How does a binder grip a surface where greasy and charged side chains sit side by side? This site on a helix-turn-helix DNA binding domain protein mixes exposed leucines and aromatic rings with arginine, lysine and glutamate, so covering the former means accommodating the latter. Every structure and binding effect here is computed, not measured.

The target: MKPISTATLKKRREREGYSQRQLALLCKCTQAAISALECGTMTQCSEDLANQIAKWLRRDVDELFIRNEDSRVARMTNAAGSKRQPVAA

The starting nanobody, numbered sequentially along its chain: QVQLQESGGGLVQPGGSLRLSCAASGSINSNNAVGWYRQAPGKQREPVAISLSDSAIDYAEPVKGRFTISRDNAQNKVYLQMNSLKPEDTAVYYCWLANLSTYERSWGQGTQVTVSS

Modelled complex:
């Protein structure tokens, strides 16, 4: 899953009164993971992490994160006709 | 619902020490996170320390090395040992408790700490 809005995620954490390190401790992840989600350098996290973050921020997970179902499809399988991407030409 | 009552605040000179106590009306165990927050006049409430266990503790950077959070499960108490106090530590200090399974949280009423030079 990925944040719907990195700014909203940060604002919600600050409104609940958690530092990034404290939210990470409560969610049993690293502070770096929280920072990366809030600044947009991490665009994927597990459903378990997204759910824990949402619970501690007192929001439904769908208010803060969207599901990345298409990113779980094996792209190697879709290009299995070759490892090379077919080219229009 | 757990009720929390802080004590041990007061007036202290810079460089002094205080020990805050927080009495919980219910059991404190391994399914609880405990912590301390503070709020200075005109500022937002800010984190000071949070503990999930003896080995899972986070301190805010301004207090690291000076403050120590601990708990006494037999007495259902949480402590904050504050050493090398500075005027910027002046605030109302709030005890905090959370249930790690239900995410329910409780706050104390606060105790005033004043560090005056």
């Amino acid at each position: 899953m990925k944040p719907i809005s990195t700014a909203t995620l940060k604002k919600r954490r600050e409104r609940e009164g958690y530092s990034q390190r404290q939210l990470a401790l409560l969610c049993k992840c690293t502070q770096a993971a929280i920072s990366a989600l809030e600044c947009g350098t991490m665009t994927q996290c597990s459903e378990d992490l997204a759910n824990q973050i949402a619970k501690w921020l007192r929001r439904d997970v769908d208010e803060l994160f969207i599901r990345n179902e298409d990113s779980r499809v094996a792209r190697m399988t879709n290009a299995a006709g070759s490892k090379r991407q077919p080219v229009a030409a | 619902q757990v009720q929390l009552q802080e004590s041990g605040g007061g007036l202290v000179q810079p460089g002094g020490s205080l020990r805050l106590s927080c009495a919980a009306s219910g059991s404190i165990n391994s399914n609880n996170a405990v912590g301390w927050y503070r709020q200075a006049p005109g500022k937002q409430r800010e984190p000071v320390a949070i503990s999930l266990s003896d080995s899972a503790i986070d301190y805010a950077e301004p207090v690291k090395g000076r403050f120590t959070i601990s708990r006494d499960n037999a007495q259902n108490k949480v402590y904050l040992q504050m050493n090398s106090l500075k005027p910027e530590d002046t605030a109302v200090y709030y005890c905090w408790l959370a249930n790690l399974s239900t995410y329910e949280r409780s706050w104390g009423q606060g105790t005033q700490v004043t560090v005056s030079s």

The binder's CDR2 faces the target's helical residues R21, Q22, L25 and L26, while CDR3 meets E16, Y18, K55, W56 and R58. Each round mutates the reference, the best design so far.

## Round 1

What follows from I to L at position 57 and Y to F at position 103? Predicted binding is essentially unchanged, so neither is kept. Position 57, in CDR2, only grazes the target's L25 either way. In CDR3, phenylalanine lies against the target's K55 and W56 as tyrosine does, suggesting the hydroxyl is dispensable.

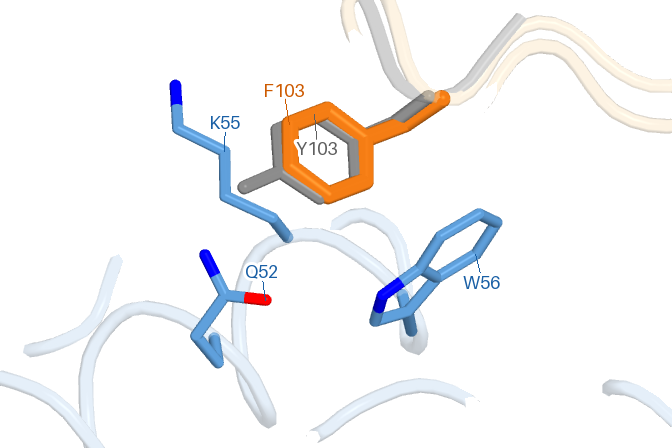
Y to F at position 103 near the target's Q52, K55 and W56, with the old side chain gray, the new orange and the target blue. Throughout, dashed lines are the polar contacts of just the one model drawn; a bond that most other predictions lack is treated as absent in the text.

## Round 2

What about I to Y at position 57, Y to F at 103 and R to N at 105? The modelled interaction holds level, and the reference stays. The binder's R105 has a salt bridge to the target's E16 and a hydrogen bond to Y18, but sits near positive R58. Asparagine gives up both attraction and repulsion, and new packing elsewhere on G17 and Y18 may compensate.

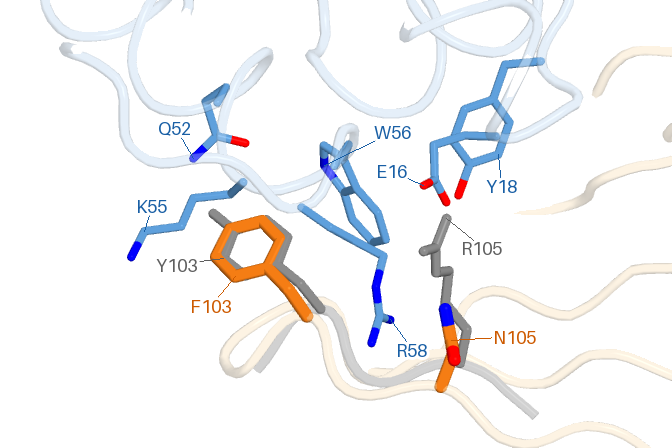
R to N at position 105 and Y to F at 103, with the target's E16, Y18, W56 and R58.

## Round 3

How do L to P at position 52, Y to H at 103 and R to H at 105 fare? Predicted binding is weaker, with no reliable pose. Proline may distort CDR2 where leucine touches the target's L25, but the mutations cannot be judged separately.

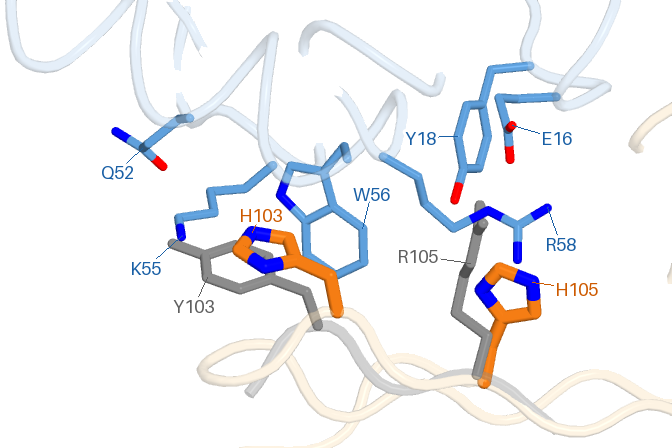
Histidines replacing binder Y103 and R105, overlaid on the reference pose near the target's Y18 and W56.

## Round 4

And Y to R at position 103 alone? The modelled interaction gets weaker, and its geometry is uncertain. Placing a positive charge where the ring rests on the target's K55 and W56 plausibly repels the lysine.

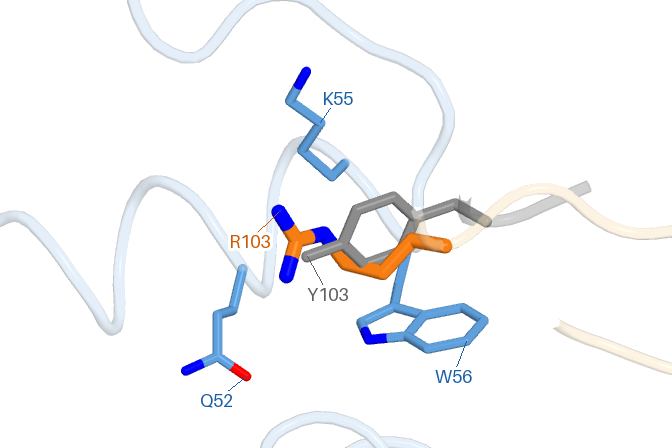
Y to R at position 103 near the target's Q52, K55 and W56.

## Round 5

What do I to L at position 50 and D to S at 58 bring? Predicted binding is stronger, making this the reference. In CDR2, leucine keeps the target's Q22 and L26 and also reaches L25. Serine forfeits a salt bridge to R21, while the binder's Y103 gains a hydrogen bond to the target's Q52. Better packing may outweigh the lost charge pair.

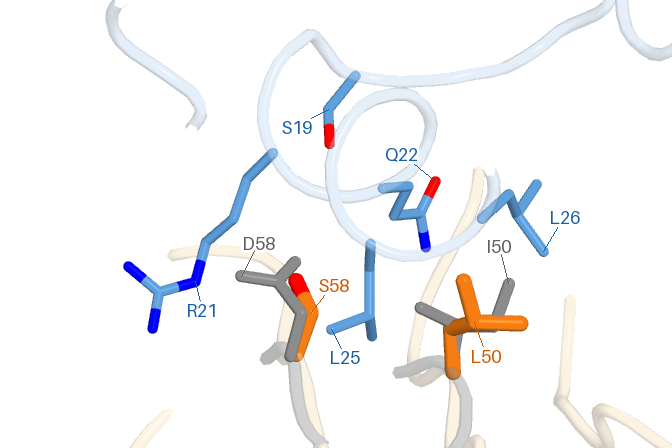
I to L at position 50 and D to S at 58, with the target's R21, Q22, L25 and L26.

## Round 6

Next, what of S to W at position 58, Y to H at 103 and R to W at 105? The modelled interaction gets much weaker, and no dependable pose emerges. The tryptophans may crowd the target around R21 and Y18, though no single cause is isolated.

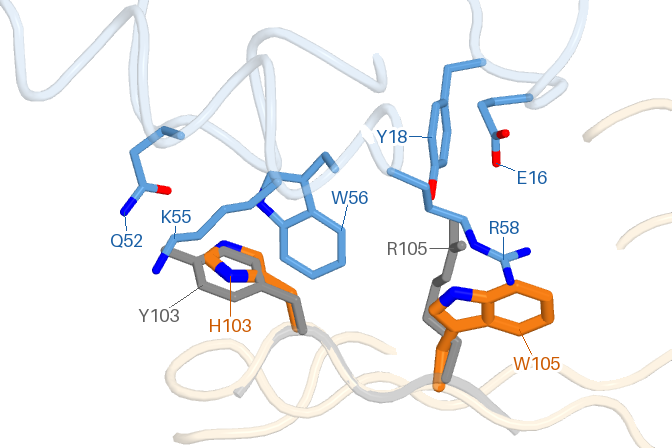
Y to H at position 103 and R to W at 105, superimposed on the reference pose near the target's Y18 and W56.

## Round 7

Where do L to I at position 50 and Y to H at 103 lead? To weaker predicted binding. Isoleucine trades the target's L25 for Y18, while histidine preserves tyrosine's contacts. Losing L25 could matter, as could the smaller, more polar ring.

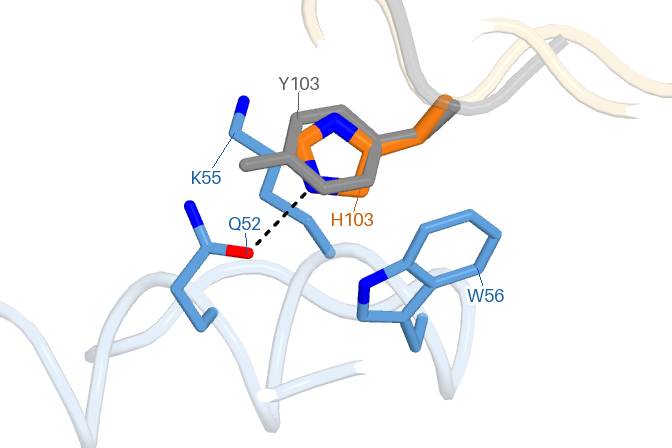
Y to H at position 103 beside the target's Q52, K55 and W56.

## Round 8

What happens with L to Q at position 50 and N to Y at 99? Predicted binding is far weaker, without a trustworthy pose. Glutamine brings a long polar side chain to the target's leucines, and tyrosine adds bulk where CDR3 only brushes W56. Either might be responsible.

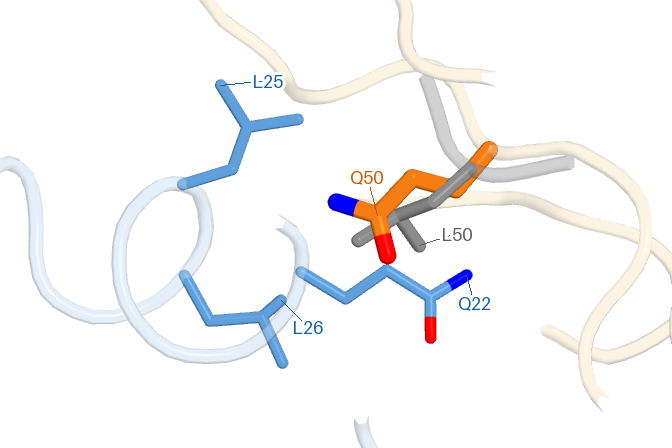
L to Q at position 50, placed on the reference pose by the target's Q22, L25 and L26.

## Round 9

How about N to H at position 99 with Y to F at 103? The modelled interaction is about the same, and neither carries forward. Histidine remains peripheral to the target's W56. Phenylalanine loses the hydrogen bond to Q52 but keeps the packing, so that bond seems to add little.

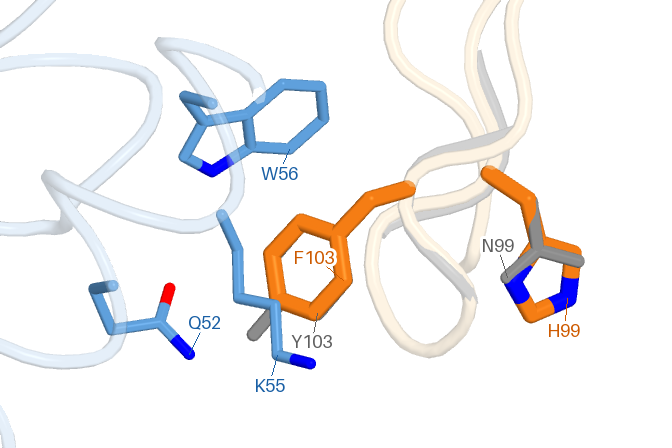
Y to F at position 103 and N to H at 99, near the target's Q52, K55 and W56.

## Round 10

What does Y to S at position 103 do? Predicted binding is weaker. Serine still touches the target's K55 and W56 but offers little nonpolar surface. The binder's W96 also leaves the target's L26, and a new backbone hydrogen bond to K55 apparently cannot compensate.

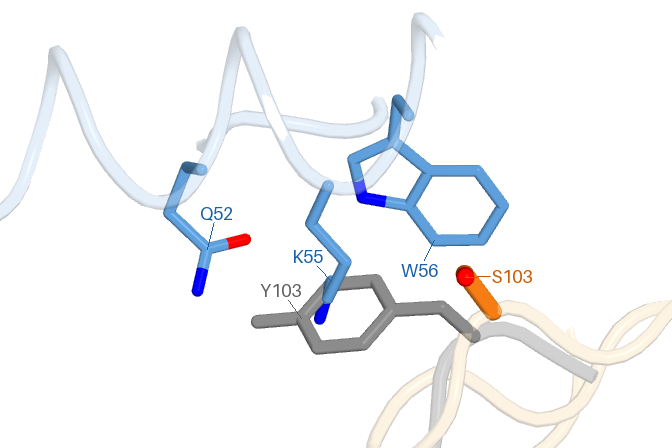
Y to S at position 103 with the target's Q52, K55 and W56.

## Round 11

What comes of L to F at position 50 and L to R at 100? The modelled interaction gets weaker. Phenylalanine reaches no new partners. Arginine, in CDR3, still touches the target's W56 but approaches positive K28, making repulsion a possible cause.

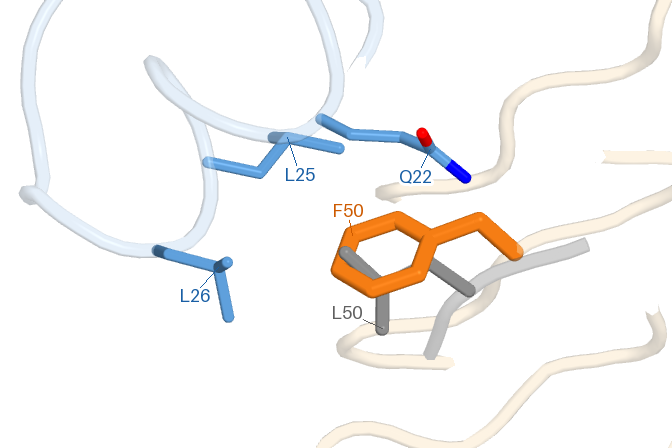
L to F at position 50 against the target's Q22, L25 and L26.

## Round 12

How does R to D at position 105 turn out? Predicted binding is much weaker, and the pose is unresolved. Since neutral asparagine is tolerated in round 2, the likely trouble is a negative charge facing the target's E16.

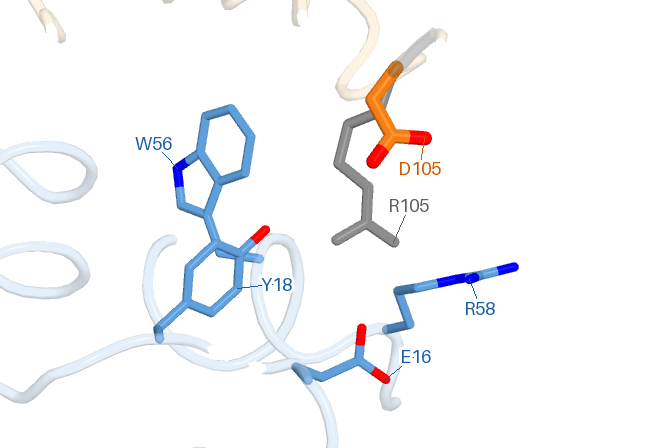
R to D at position 105, overlaid on the reference pose with the target's E16, Y18, W56 and R58.

## Round 13

And L to T at position 50? The modelled interaction gets stronger, and this becomes the reference. Threonine gives up the target's L26 but keeps L25 and hydrogen-bonds to Q22. Its methyl and hydroxyl seem to suit this mixed patch. The binder's framework E61 also gains a salt bridge to the target's R21.

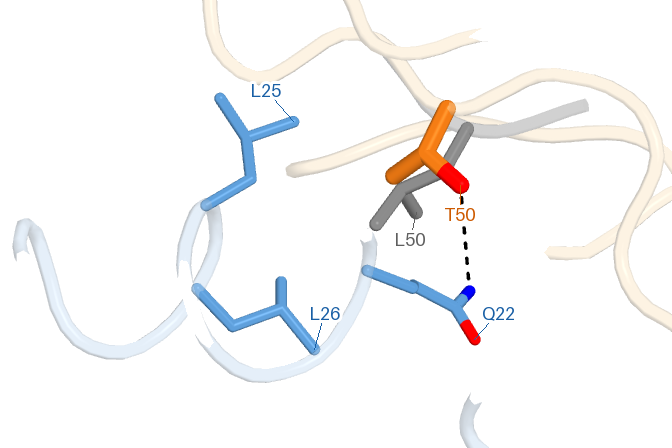
L to T at position 50 beside the target's Q22, L25 and L26.

## Round 14

What results from L to V at position 52, S to V at 58 and Y to V at 103? Predicted binding is stronger, and all are carried forward. The binder's V52 retains the target's L25, while V58 settles against R21 and L25, which serine only skims. V103 loses Q52 but keeps K55 and W56, and the binder's L100 backbone hydrogen-bonds to K55. Compact nonpolar side chains may fit more closely, though the credit cannot be divided.

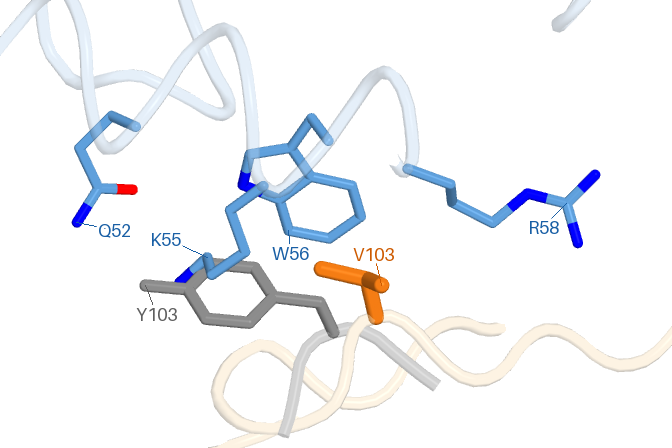
Y to V at position 103 with the target's Q52, K55, W56 and R58.

## Round 15

What about T to S at position 50 and S to R at 101? The modelled interaction gets weaker. Serine keeps the hydrogen bond to the target's Q22 but loses the packing on Q22 and L25. The missing methyl is a likely cause, although the arginine, which merely grazes the target's K55, could contribute.

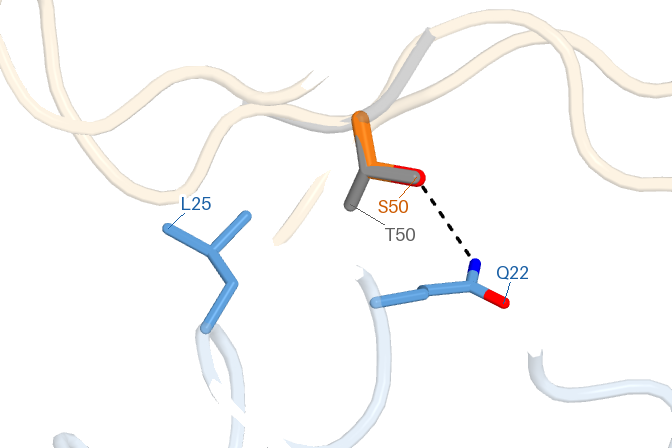
T to S at position 50 near the target's Q22 and L25.

## Round 16

How do T to I at position 50, V to L at 52 and V to D at 58 compare? Predicted binding is far weaker. Restoring these starting residues gives position 58 a salt bridge to the target's R21, but costs the hydrogen bond at position 50. The binder's W96 loses the target's L26, and its L100 loses the bond to K55. A bulkier CDR2 may unseat CDR3.

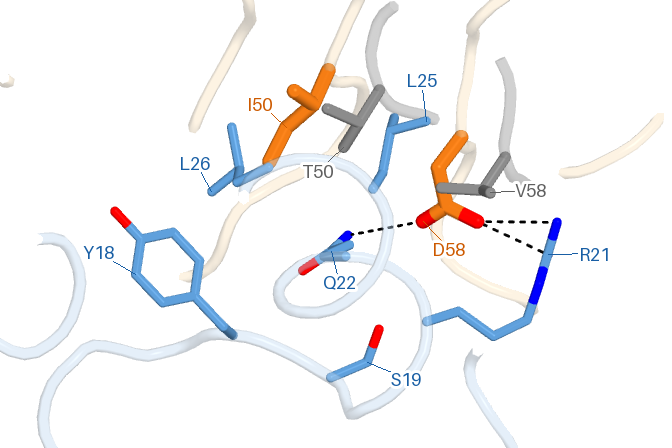
T to I at position 50 and V to D at 58, with the target's R21, Q22, L25 and L26.

## What the target wants

The best design comes from round 14, with far stronger predicted binding than the start and a moderately confident modelled interface: QVQLQESGGGLVQPGGSLRLSCAASGSINSNNAVGWYRQAPGKQREPVATSVSDSAIVYAEPVKGRFTISRDNAQNKVYLQMNSLKPEDTAVYYCWLANLSTVERSWGQGTQVTVSS

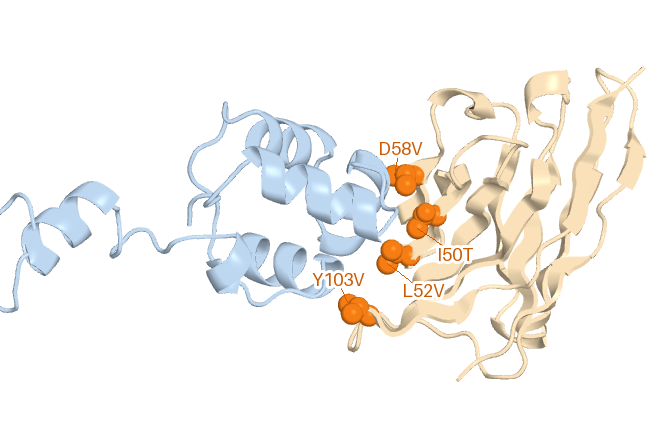
The final complex, with the target pale blue, the binder pale orange and side chains differing from the start as orange spheres.

The predictions favor a compact CDR2: threonine at position 50 to pack and hydrogen-bond at the target's Q22, and valines at 52 and 58 against L25. In CDR3, they favor nonpolar cover, with the binder's W96 on the target's L26 and its A98, L100 and V103 on W56. The valines are supported only as a group, and positions 96 and 98 are never varied.

Polar anchors complete the modelled interface: the binder's Y37 bonds to the target's Q22, E61 to R21, and R105 to E16 and Y18. The predictions argue against aspartate at position 105, arginine or serine at 103 and, less certainly, arginine at 100 or sacrificing close packing for a salt bridge at 58.